Shaping a nanobody against Immunity protein 74

The target is Immunity protein 74 from Microbulbifer, possibly a single domain of it: MIKEIARGHIVLQTEHGTVTILGEALLPGYGSPDFIAYENSINEWDEPKGELIGCDLKKKILRQLLSDAKERNIKIEIE

The starting binder is a nanobody of 120 residues: QVQLVESGGGLVQPGGSLRLSCAASGFTLSNHAMSWVRQAPGEGFEWVSSILRSGRVYDGDSAKGRFTTSRDDAKNTLYLQMSNLQPEDTGVYYCATLINGSNGKPEMSWGQGTQVTVSS

A model of the two together, with the target as the first chain:
């Protein structure tokens, strides 16, 4: 679940761990996303600290981020 | 302290053009996504556009095909080039950004605005 949305990152809690995803928050506007998440920032878990995130888990993280954001009516675009 | 100052507004005839500027101080523009919003008299705020740190732009319906948003990070300045202006574009134009709030959550910061009036 999304634990935090800051100006420059999102903290996401998953069943495999907690990860910080870098990005940019935008002002709300029809036709723009609310947040741009940088896929290339998804490399290591915050918890368990320092463990690498493999390609398969990265895909799961992105799917969960988009699903959790949709439940909160938050428009996220992945770059 | 964070400060945004809009300028460049004025009176123009329908079909005319204006270039708005937003001077930022107290923070580094290149670290922020920036937006233009506007407010017609007696109306709520309307989002006009947003520009990412990369320079990528998202336009609202009012901006598409007529307005160009740009940034000059060296001058710490945001721009809105408006063309083919119509009376319904009349209003106060603000530049805005998100900053870190006291509770860690993003908060909006904006300037005092610049008046644009489109009238014969």
């Amino acid at each position: 679940m999304i634990k935090e949305i800051a100006r420059g990152h999102i903290v996401l809690q998953t069943e495999h761990g907690t990860v910080t995803i870098l990005g940019e928050a935008l002002l709300p506007g029809y036709g723009s996303p609310d947040f741009i998440a940088y896929e290339n920032s998804i490399n290591e878990w915050d918890e368990p600290k320092g463990e690498l995130i493999g390609c398969d888990l990265k895909k799961k993280i992105l799917r969960q981020l988009l699903s959790d954001a949709k439940e909160r009516n938050i428009k996220i675009e992945i770059e | 302290q964070v400060q945004l100052v809009e300028s460049g507004g004025g009176l123009v005839q329908p079909g005319g053009s204006l270039r708005l500027s937003c001077a930022a101080s107290g923070f580094t523009l290149s670290n922020h996504a920036m937006s233009w919003v506007r407010q017609a008299p007696g109306e709520g705020f309307e989002w006009v556009s947003s520009i990412l740190r990369s320079g990528r732009v998202y336009d609202g319906d009012s901006a598409k095909g007529r307005f160009t948003t740009s940034r000059d990070d060296a001058k710490n300045t945001l721009y809105l080039q408006m063309s083919n202006l119509q009376p319904e574009d009349t209003g106060v134009y603000y530049c805005a950004t998100l900053i870190n709030g006291s509770n860690g959550k993003p908060e909006m910061s904006w300037g005092q605005g610049t008046q644009v009036t489109v009238s014969s």

The site centers on the target's Glu24 to Pro33, a stretch that runs from a strand into a loop carrying the hydrophobic Leu26 and Leu27. Ile36 adds more nonpolar surface, Arg7 brings a positive charge, and Glu77 and Glu79 form an acidic patch. Residues are numbered sequentially along each chain, without an antibody numbering scheme.

Every structure and binding effect here is a computed prediction, presumably a reasonable guess but never a measurement. Each round makes one replacement in the reference, meaning the best design so far.

Ile99, in the binder's CDR3 loop, only grazes the target's Arg7. Is Ile99 to Val good or bad for binding? Neither, by prediction, so the reference stays. Valine makes the same glancing contact, which suggests that isoleucine's extra carbon does little here.

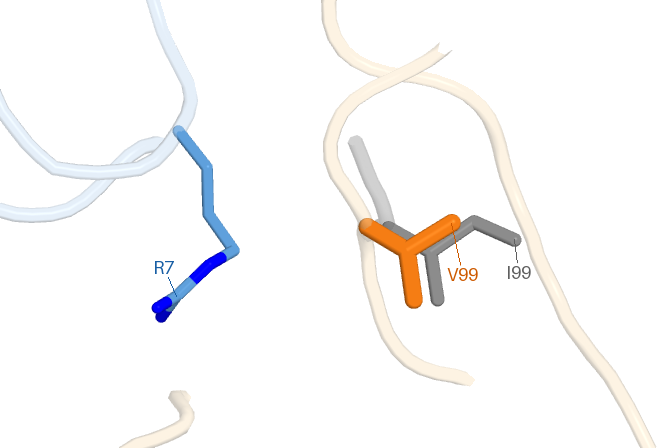
Ile99 to Val beside Arg7, with the old side chain in gray, the new one in orange and the target in blue. In every panel, a dashed line is a polar contact in that particular model; some don't hold up in repeat predictions, and the text doesn't count them.

The binder's Ala33, in CDR1, lightly touches the target's Glu24, Ala25 and Leu26. If we change Ala33 to Trp, does the binder hold on any differently? Yes, its predicted hold is far weaker. The nanobody can no longer be placed reliably, probably because the large indole ring has no room so close to the target.

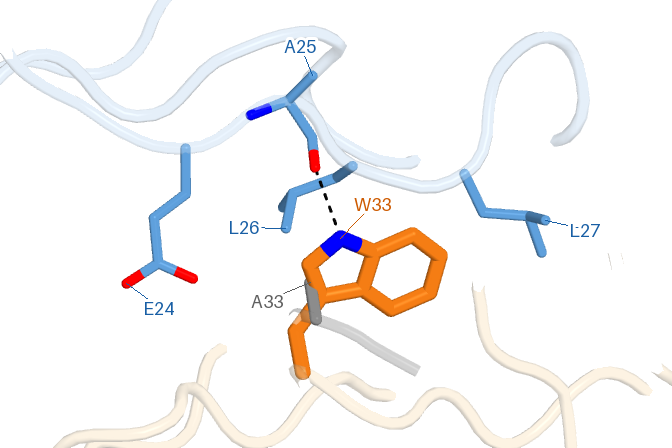
Ala33 to Trp, with the target's Glu24, Ala25, Leu26 and Leu27.

In CDR2, Tyr58 lies against the target's Leu26, Ser32 and Pro33 and hydrogen bonds to Glu77. Is the Tyr58 to Trp variant at least as good as the reference? Yes, it is predicted to match it, though a tie leaves tyrosine in place. Tryptophan keeps the packing and reaches the target's Ile36, which may offset the lost hydrogen bond.

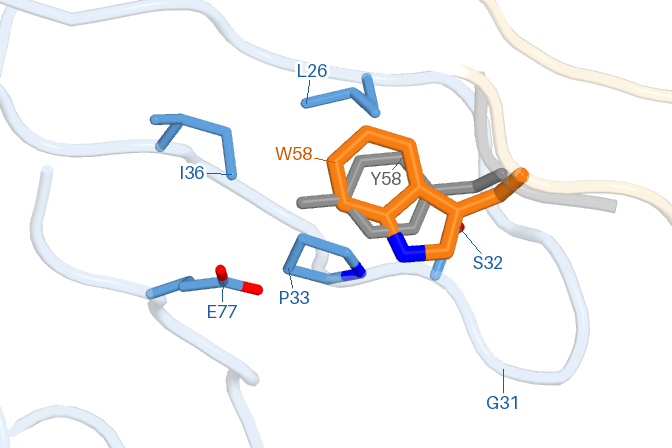
Tyr58 to Trp among the target's Leu26, Ser32, Pro33, Ile36 and Glu77.

Ala96, at the base of CDR3, just reaches the target's Leu27. Is Ala96 to Tyr an upgrade? No, it is a large predicted downgrade. With no trustworthy bound structure there are no new contacts to read, but a phenol ring is plausibly too much for a space that held a methyl group.

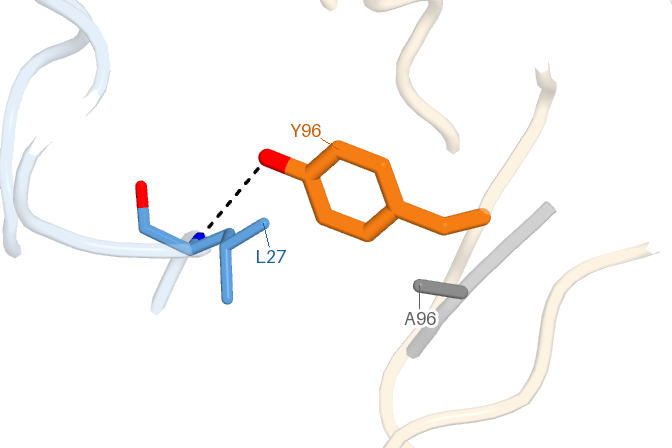
Ala96 to Tyr next to the target's Leu27.

Asn100 in CDR3 makes only faint contact with the target's Arg7. Is Asn100 to Asp good or bad for binding? Good, by a wide predicted margin, and this becomes the reference. Aspartate forms a salt bridge with Arg7, and the binder's Leu52 also settles against the target's Glu24. Asparagine and aspartate are nearly the same shape, so the new negative charge is the likely source of the gain.

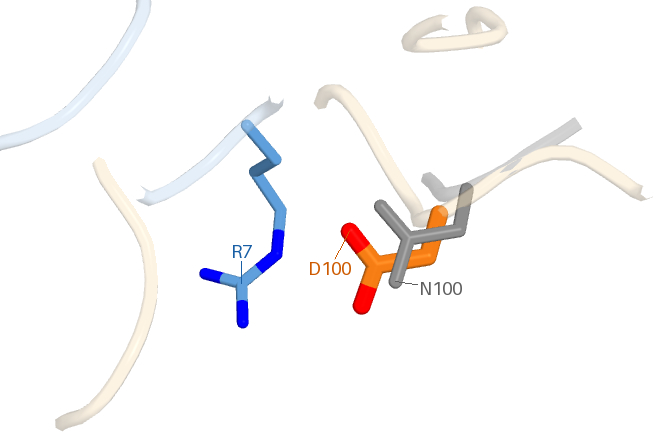
Asn100 to Asp beside the target's Arg7.

The binder's Asp100 now pairs with the target's Arg7. Does Asp100 to Glu change the hold? Yes, it weakens in the prediction. Glutamate merely brushes the target's Ala6 and Arg7, with no salt bridge. The target's Glu24 also loses its packing with the binder's Leu52 and its backbone hydrogen bond with Arg53. The charge apparently has to sit at a particular distance, and an extra methylene misplaces it.

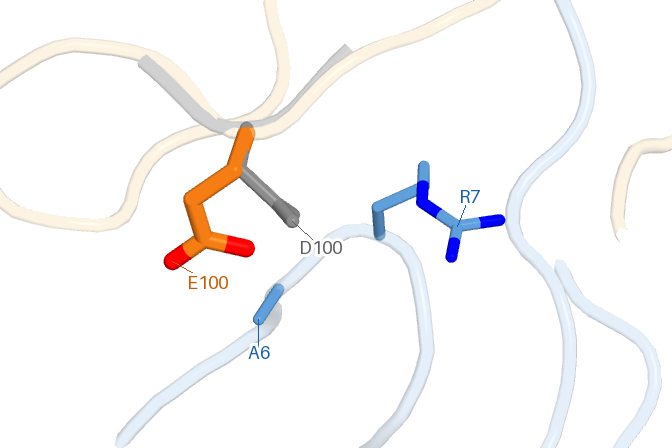
Asp100 to Glu, with the target's Ala6 and Arg7.

Met108 in CDR3 rests on the target's Leu27. Does Met108 to Tyr measure up to the reference? No, it is predicted to fall far short. Tyrosine moves onto the target's Pro28 and hydrogen bonds to its backbone. The binder's framework residues Phe45 and Trp47 make new contacts with the target's Tyr30, while CDR2 loses Leu52's contact with Leu26 and Arg56's salt bridge to Glu77. The rigid ring seems to win local contacts by disturbing the wider fit.

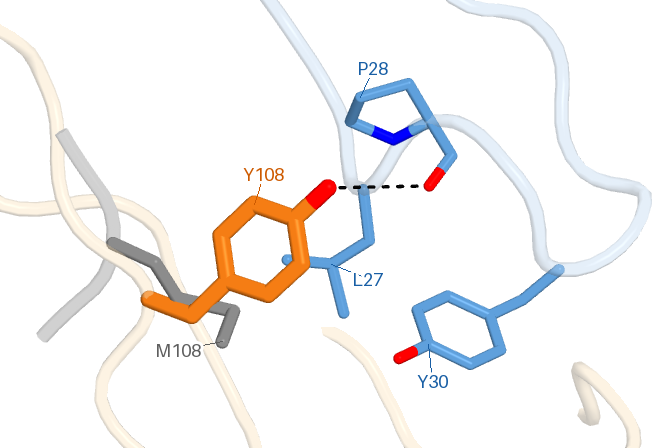
Met108 to Tyr near the target's Leu27, Pro28 and Tyr30.

Leu52 in CDR2 sits against the target's Glu24, Leu26 and Ile36. Is Leu52 to Phe an upgrade? No, the computed result is a steep downgrade. Phenylalanine keeps Leu26 and Ile36 but drops Glu24, and the binder's Tyr58 comes away from Leu26 and Ser32. Framework contacts again shift toward the target's Tyr30. The larger ring probably crowds a surface it must share with Tyr58.

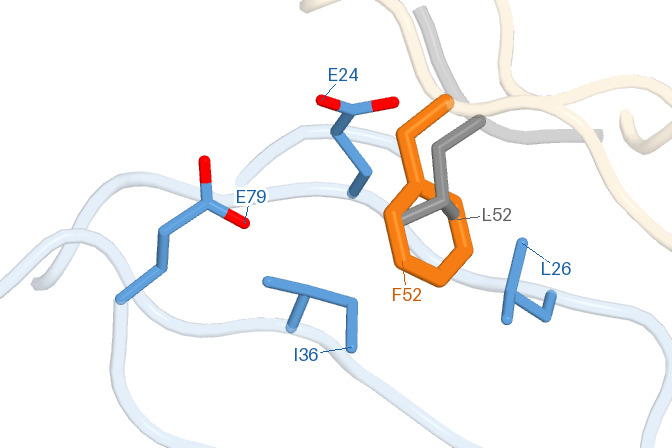
Leu52 to Phe, with the target's Glu24, Leu26, Ile36 and Glu79.

That leaves the binder's Leu52 against the target's Glu24, Leu26 and Ile36. Is Leu52 to Thr good or bad for binding? Good, according to the prediction, and threonine joins Asp100 in the reference. It retains only the Ile36 packing, but the binder's Ala33 closes onto Leu26 and Asp100 lies more snugly against Arg7. A smaller side chain may let the neighboring loops seat better, even though the binder's Arg56 gives up its salt bridge to Glu79.

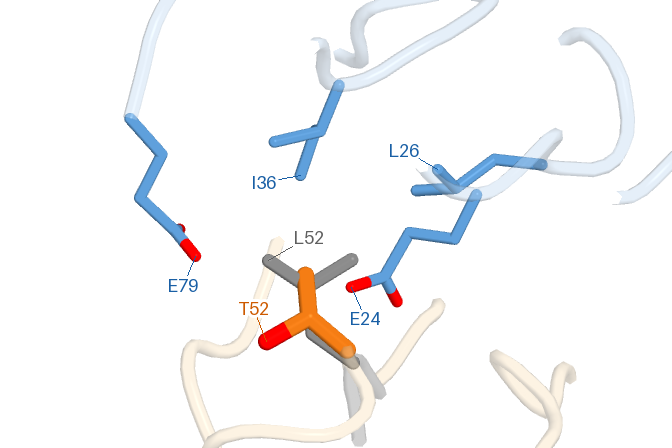
Leu52 to Thr, with the target's Glu24, Leu26, Ile36 and Glu79.

The binder's Ala33 now nestles against the target's Leu26. Is Ala33 to Ile at least as good as the reference? No, its predicted binding falls far short, and no dependable bound arrangement emerges. As with tryptophan, the likely trouble is bulk: a hydrophobic side chain suits a leucine neighbor only if it fits.

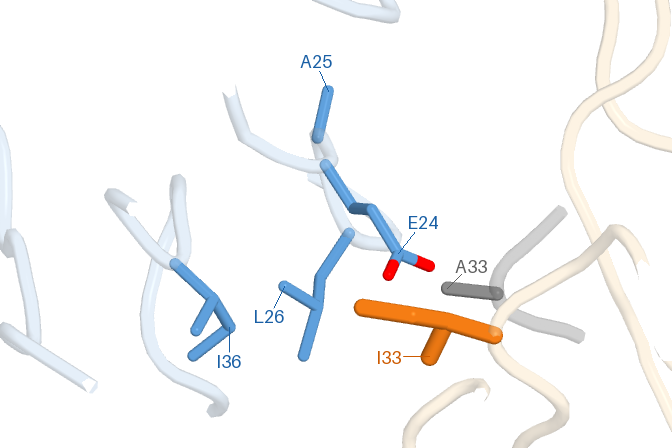
Ala33 to Ile among the target's Glu24, Ala25, Leu26 and Ile36.

Leu98 in CDR3 covers the target's Ala25, Leu26 and Leu27. Is Leu98 to Ile an upgrade? It is more of a predicted sidegrade, so leucine stays. Isoleucine trades Leu26 for the target's Arg7, and the binder's Ala96 draws closer to Leu27. This looks like a similar amount of packing, distributed differently.

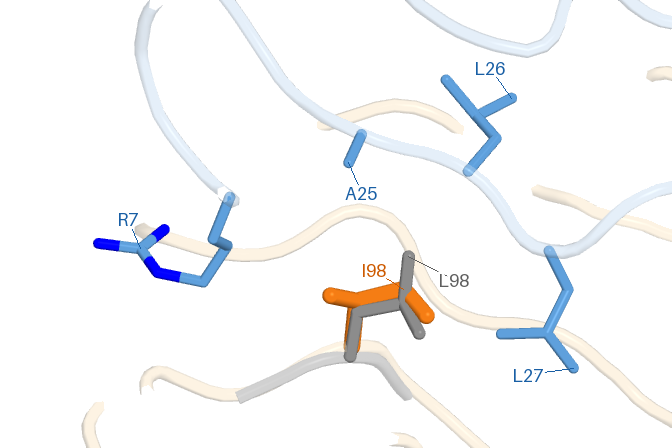
Leu98 to Ile, with the target's Arg7, Ala25, Leu26 and Leu27.

Back in CDR1, Ala33 still leans on the target's Leu26. Is Ala33 to Gly good or bad for binding? Bad, in the prediction. Glycine only skims Glu24 and Leu26, and the binder's Tyr58 loses its Leu26 contact too. Taken with the larger replacements, this suggests a space just big enough for a methyl group, though glycine's flexibility could also contribute.

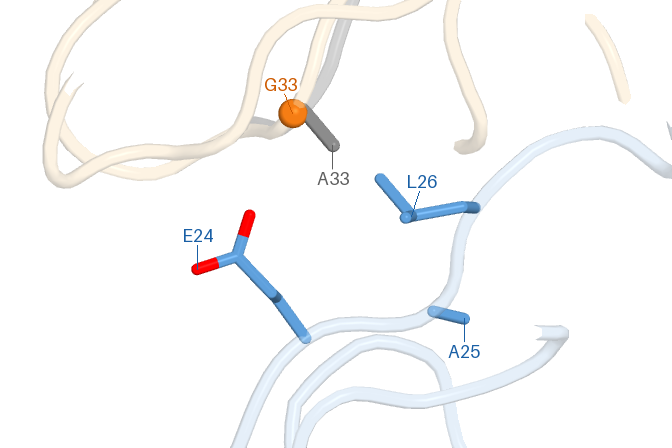
Ala33 to Gly beside the target's Glu24, Ala25 and Leu26.

The binder's Tyr58 sets its ring against the target's Leu26, Ser32 and Pro33 and hydrogen bonds to Glu77. If we change Tyr58 to Phe, does the binder hold on differently? Not really: predicted binding is about the same, and tyrosine remains. Like tryptophan, phenylalanine loses the hydrogen bond, keeps the packing and adds Ile36. The aromatic ring appears to do most of the work.

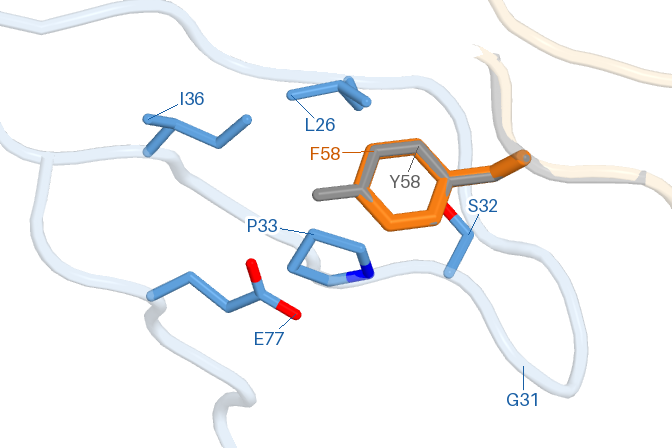
Tyr58 to Phe among the target's Leu26, Ser32, Pro33, Ile36 and Glu77.

The binder's Asp100 both presses against the target's Arg7 and forms a salt bridge with it. Does Asp100 to Tyr clear the bar set by the reference? No, it is predicted to miss by a long way. Tyrosine still lies against Arg7, but the salt bridge is gone and the nanobody shifts. In CDR1, His32 leaves Arg7 and Ala33 trades Leu26 for Glu24, while the framework gains contacts with the target's Tyr30. A bulky neutral ring seems a poor substitute for a well-placed charge.

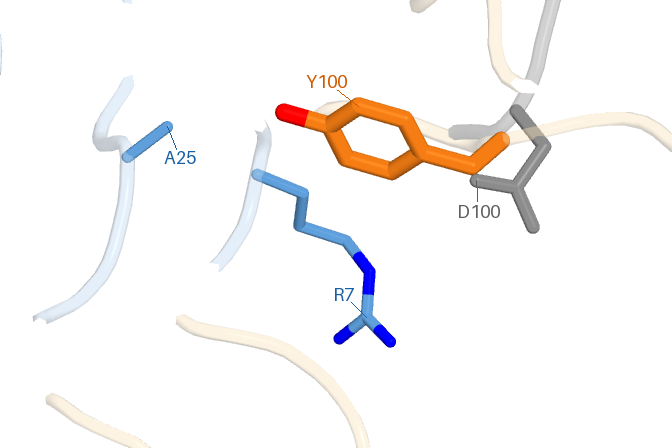
Asp100 to Tyr near the target's Arg7 and Ala25, with the old binder laid onto the new pose.

Ser50 in CDR2 is in slight contact with the target's Leu26 and Leu27. Is Ser50 to Ala an upgrade? No, a predicted downgrade. Alanine keeps only a faint touch on Leu26, and the binder's Ser35 loses its packing against Leu27. The hydroxyl may help organize this face of the nanobody, although the contacts do not show how.

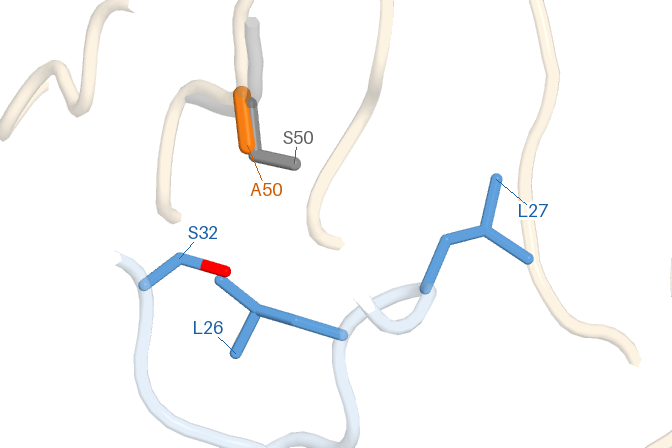
Ser50 to Ala, with the target's Leu26, Leu27 and Ser32.

Ser54, also in CDR2, sits just within reach of the target's Glu79. Is Ser54 to Asp good or bad for binding? Bad, as computed. The replacement puts a negative charge close to Glu79, and the repulsion probably outweighs the restored salt bridge between that glutamate and the binder's Arg56.

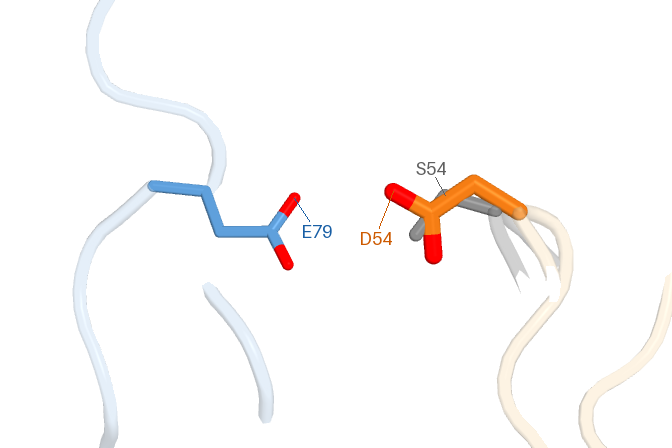
Ser54 to Asp next to the target's Glu79.

The binder's Leu98 still spans the target's Ala25, Leu26 and Leu27. Does Leu98 to Tyr alter the hold? Not really; the prediction is much as before, and the reference is unchanged. Tyrosine keeps those contacts and extends to Arg7. There seems to be room for a ring here, but little reward for it.

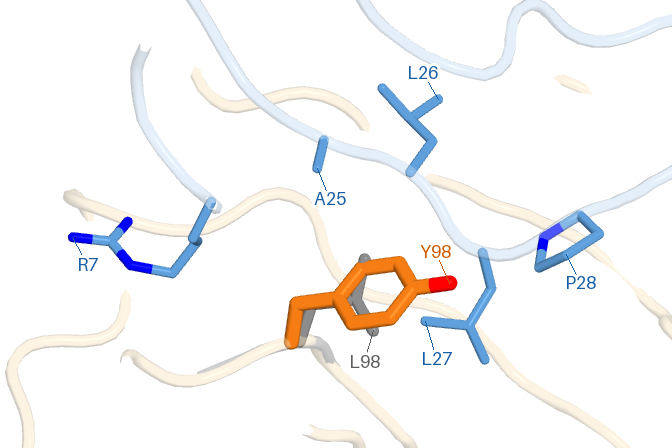
Leu98 to Tyr, with the target's Arg7 and Ala25 through Pro28.

Gly104 in CDR3 brushes the target's Ile5 and Ala6. Is Gly104 to Ile at least as good as the reference? No, it is predicted to fall short. Isoleucine only grazes Ile5, and the binder's Asp100 sits less closely against Arg7. These small changes explain little. Perhaps the loop needs a backbone shape that glycine adopts more easily than a branched residue.

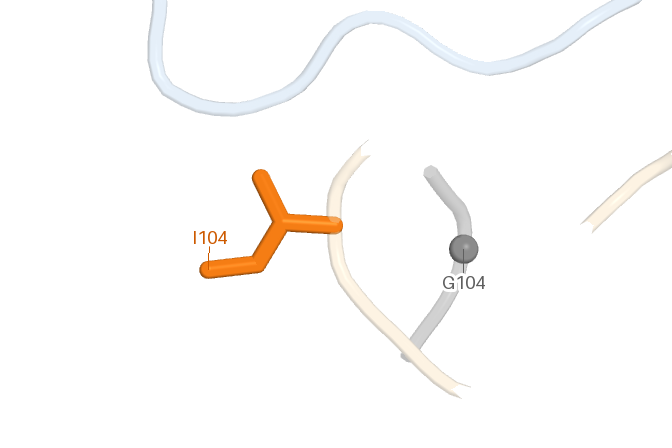
Gly104 to Ile, with the old binder laid onto the new pose.

The binder's Met108 remains against the target's Leu27. Is Met108 to Gln an upgrade? Yes, a predicted upgrade, and it is carried forward. Glutamine touches Leu27 and Pro28 only lightly, but the binder's Trp47 now meets the target's Tyr30 and Ala96 closes onto Leu27. Asp100 loses its close packing with Arg7 while keeping the salt bridge. A flexible polar side chain may let its neighbors settle in a way that the bulky tyrosine does not.

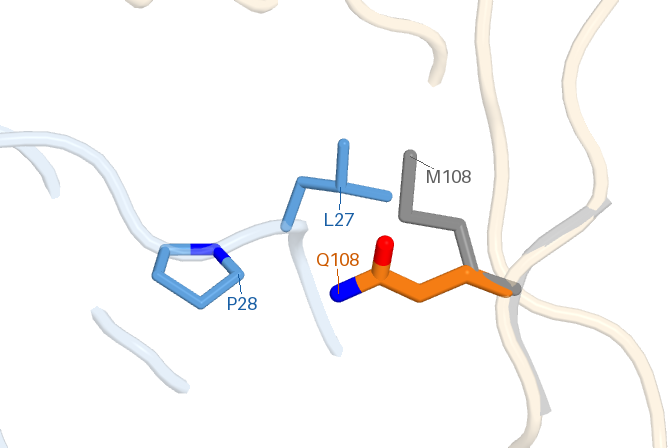
Met108 to Gln beside the target's Leu27 and Pro28.

The best design overall combines Asn100 to Asp, Leu52 to Thr and Met108 to Gln. Its interface is modelled with confidence, and it is predicted to bind far better than the starting nanobody.

Its sequence is: QVQLVESGGGLVQPGGSLRLSCAASGFTLSNHAMSWVRQAPGEGFEWVSSITRSGRVYDGDSAKGRFTTSRDDAKNTLYLQMSNLQPEDTGVYYCATLIDGSNGKPEQSWGQGTQVTVSS

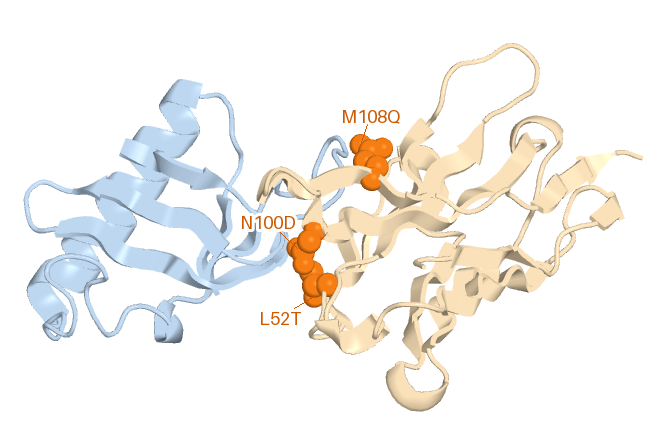
The final complex, with the target in pale blue, the binder in pale orange and the side chains of Thr52, Asp100 and Gln108 as orange spheres.

So what does this target want from a binder? The predictions favor a short acidic side chain at binder position 100, paired with the target's Arg7 and supported by the binder's Asn31, His32 and Pro106. Around the target's Leu26 and Leu27 they favor a close fit, with alanine at binder positions 33 and 96 and serine at 50. Position 58 accepts tyrosine, phenylalanine or tryptophan, and position 98 accepts leucine, isoleucine or tyrosine. Compact threonine is preferred at 52, glutamine at 108 and glycine at 104. The binder's Trp47, Arg53 and Arg56 also carry the modelled interface, meeting the target's Tyr30 loop, Glu24 and Glu77 respectively, though no round tests them directly.

The predictions argue against bulk at binder positions 33 and 96, aromatic rings at 52, 100 and 108, a longer acid at 100, and a negative charge at 54 beside the target's Glu79. Overall they favor side chains that let the whole binding face settle, even when those side chains touch less of the target themselves.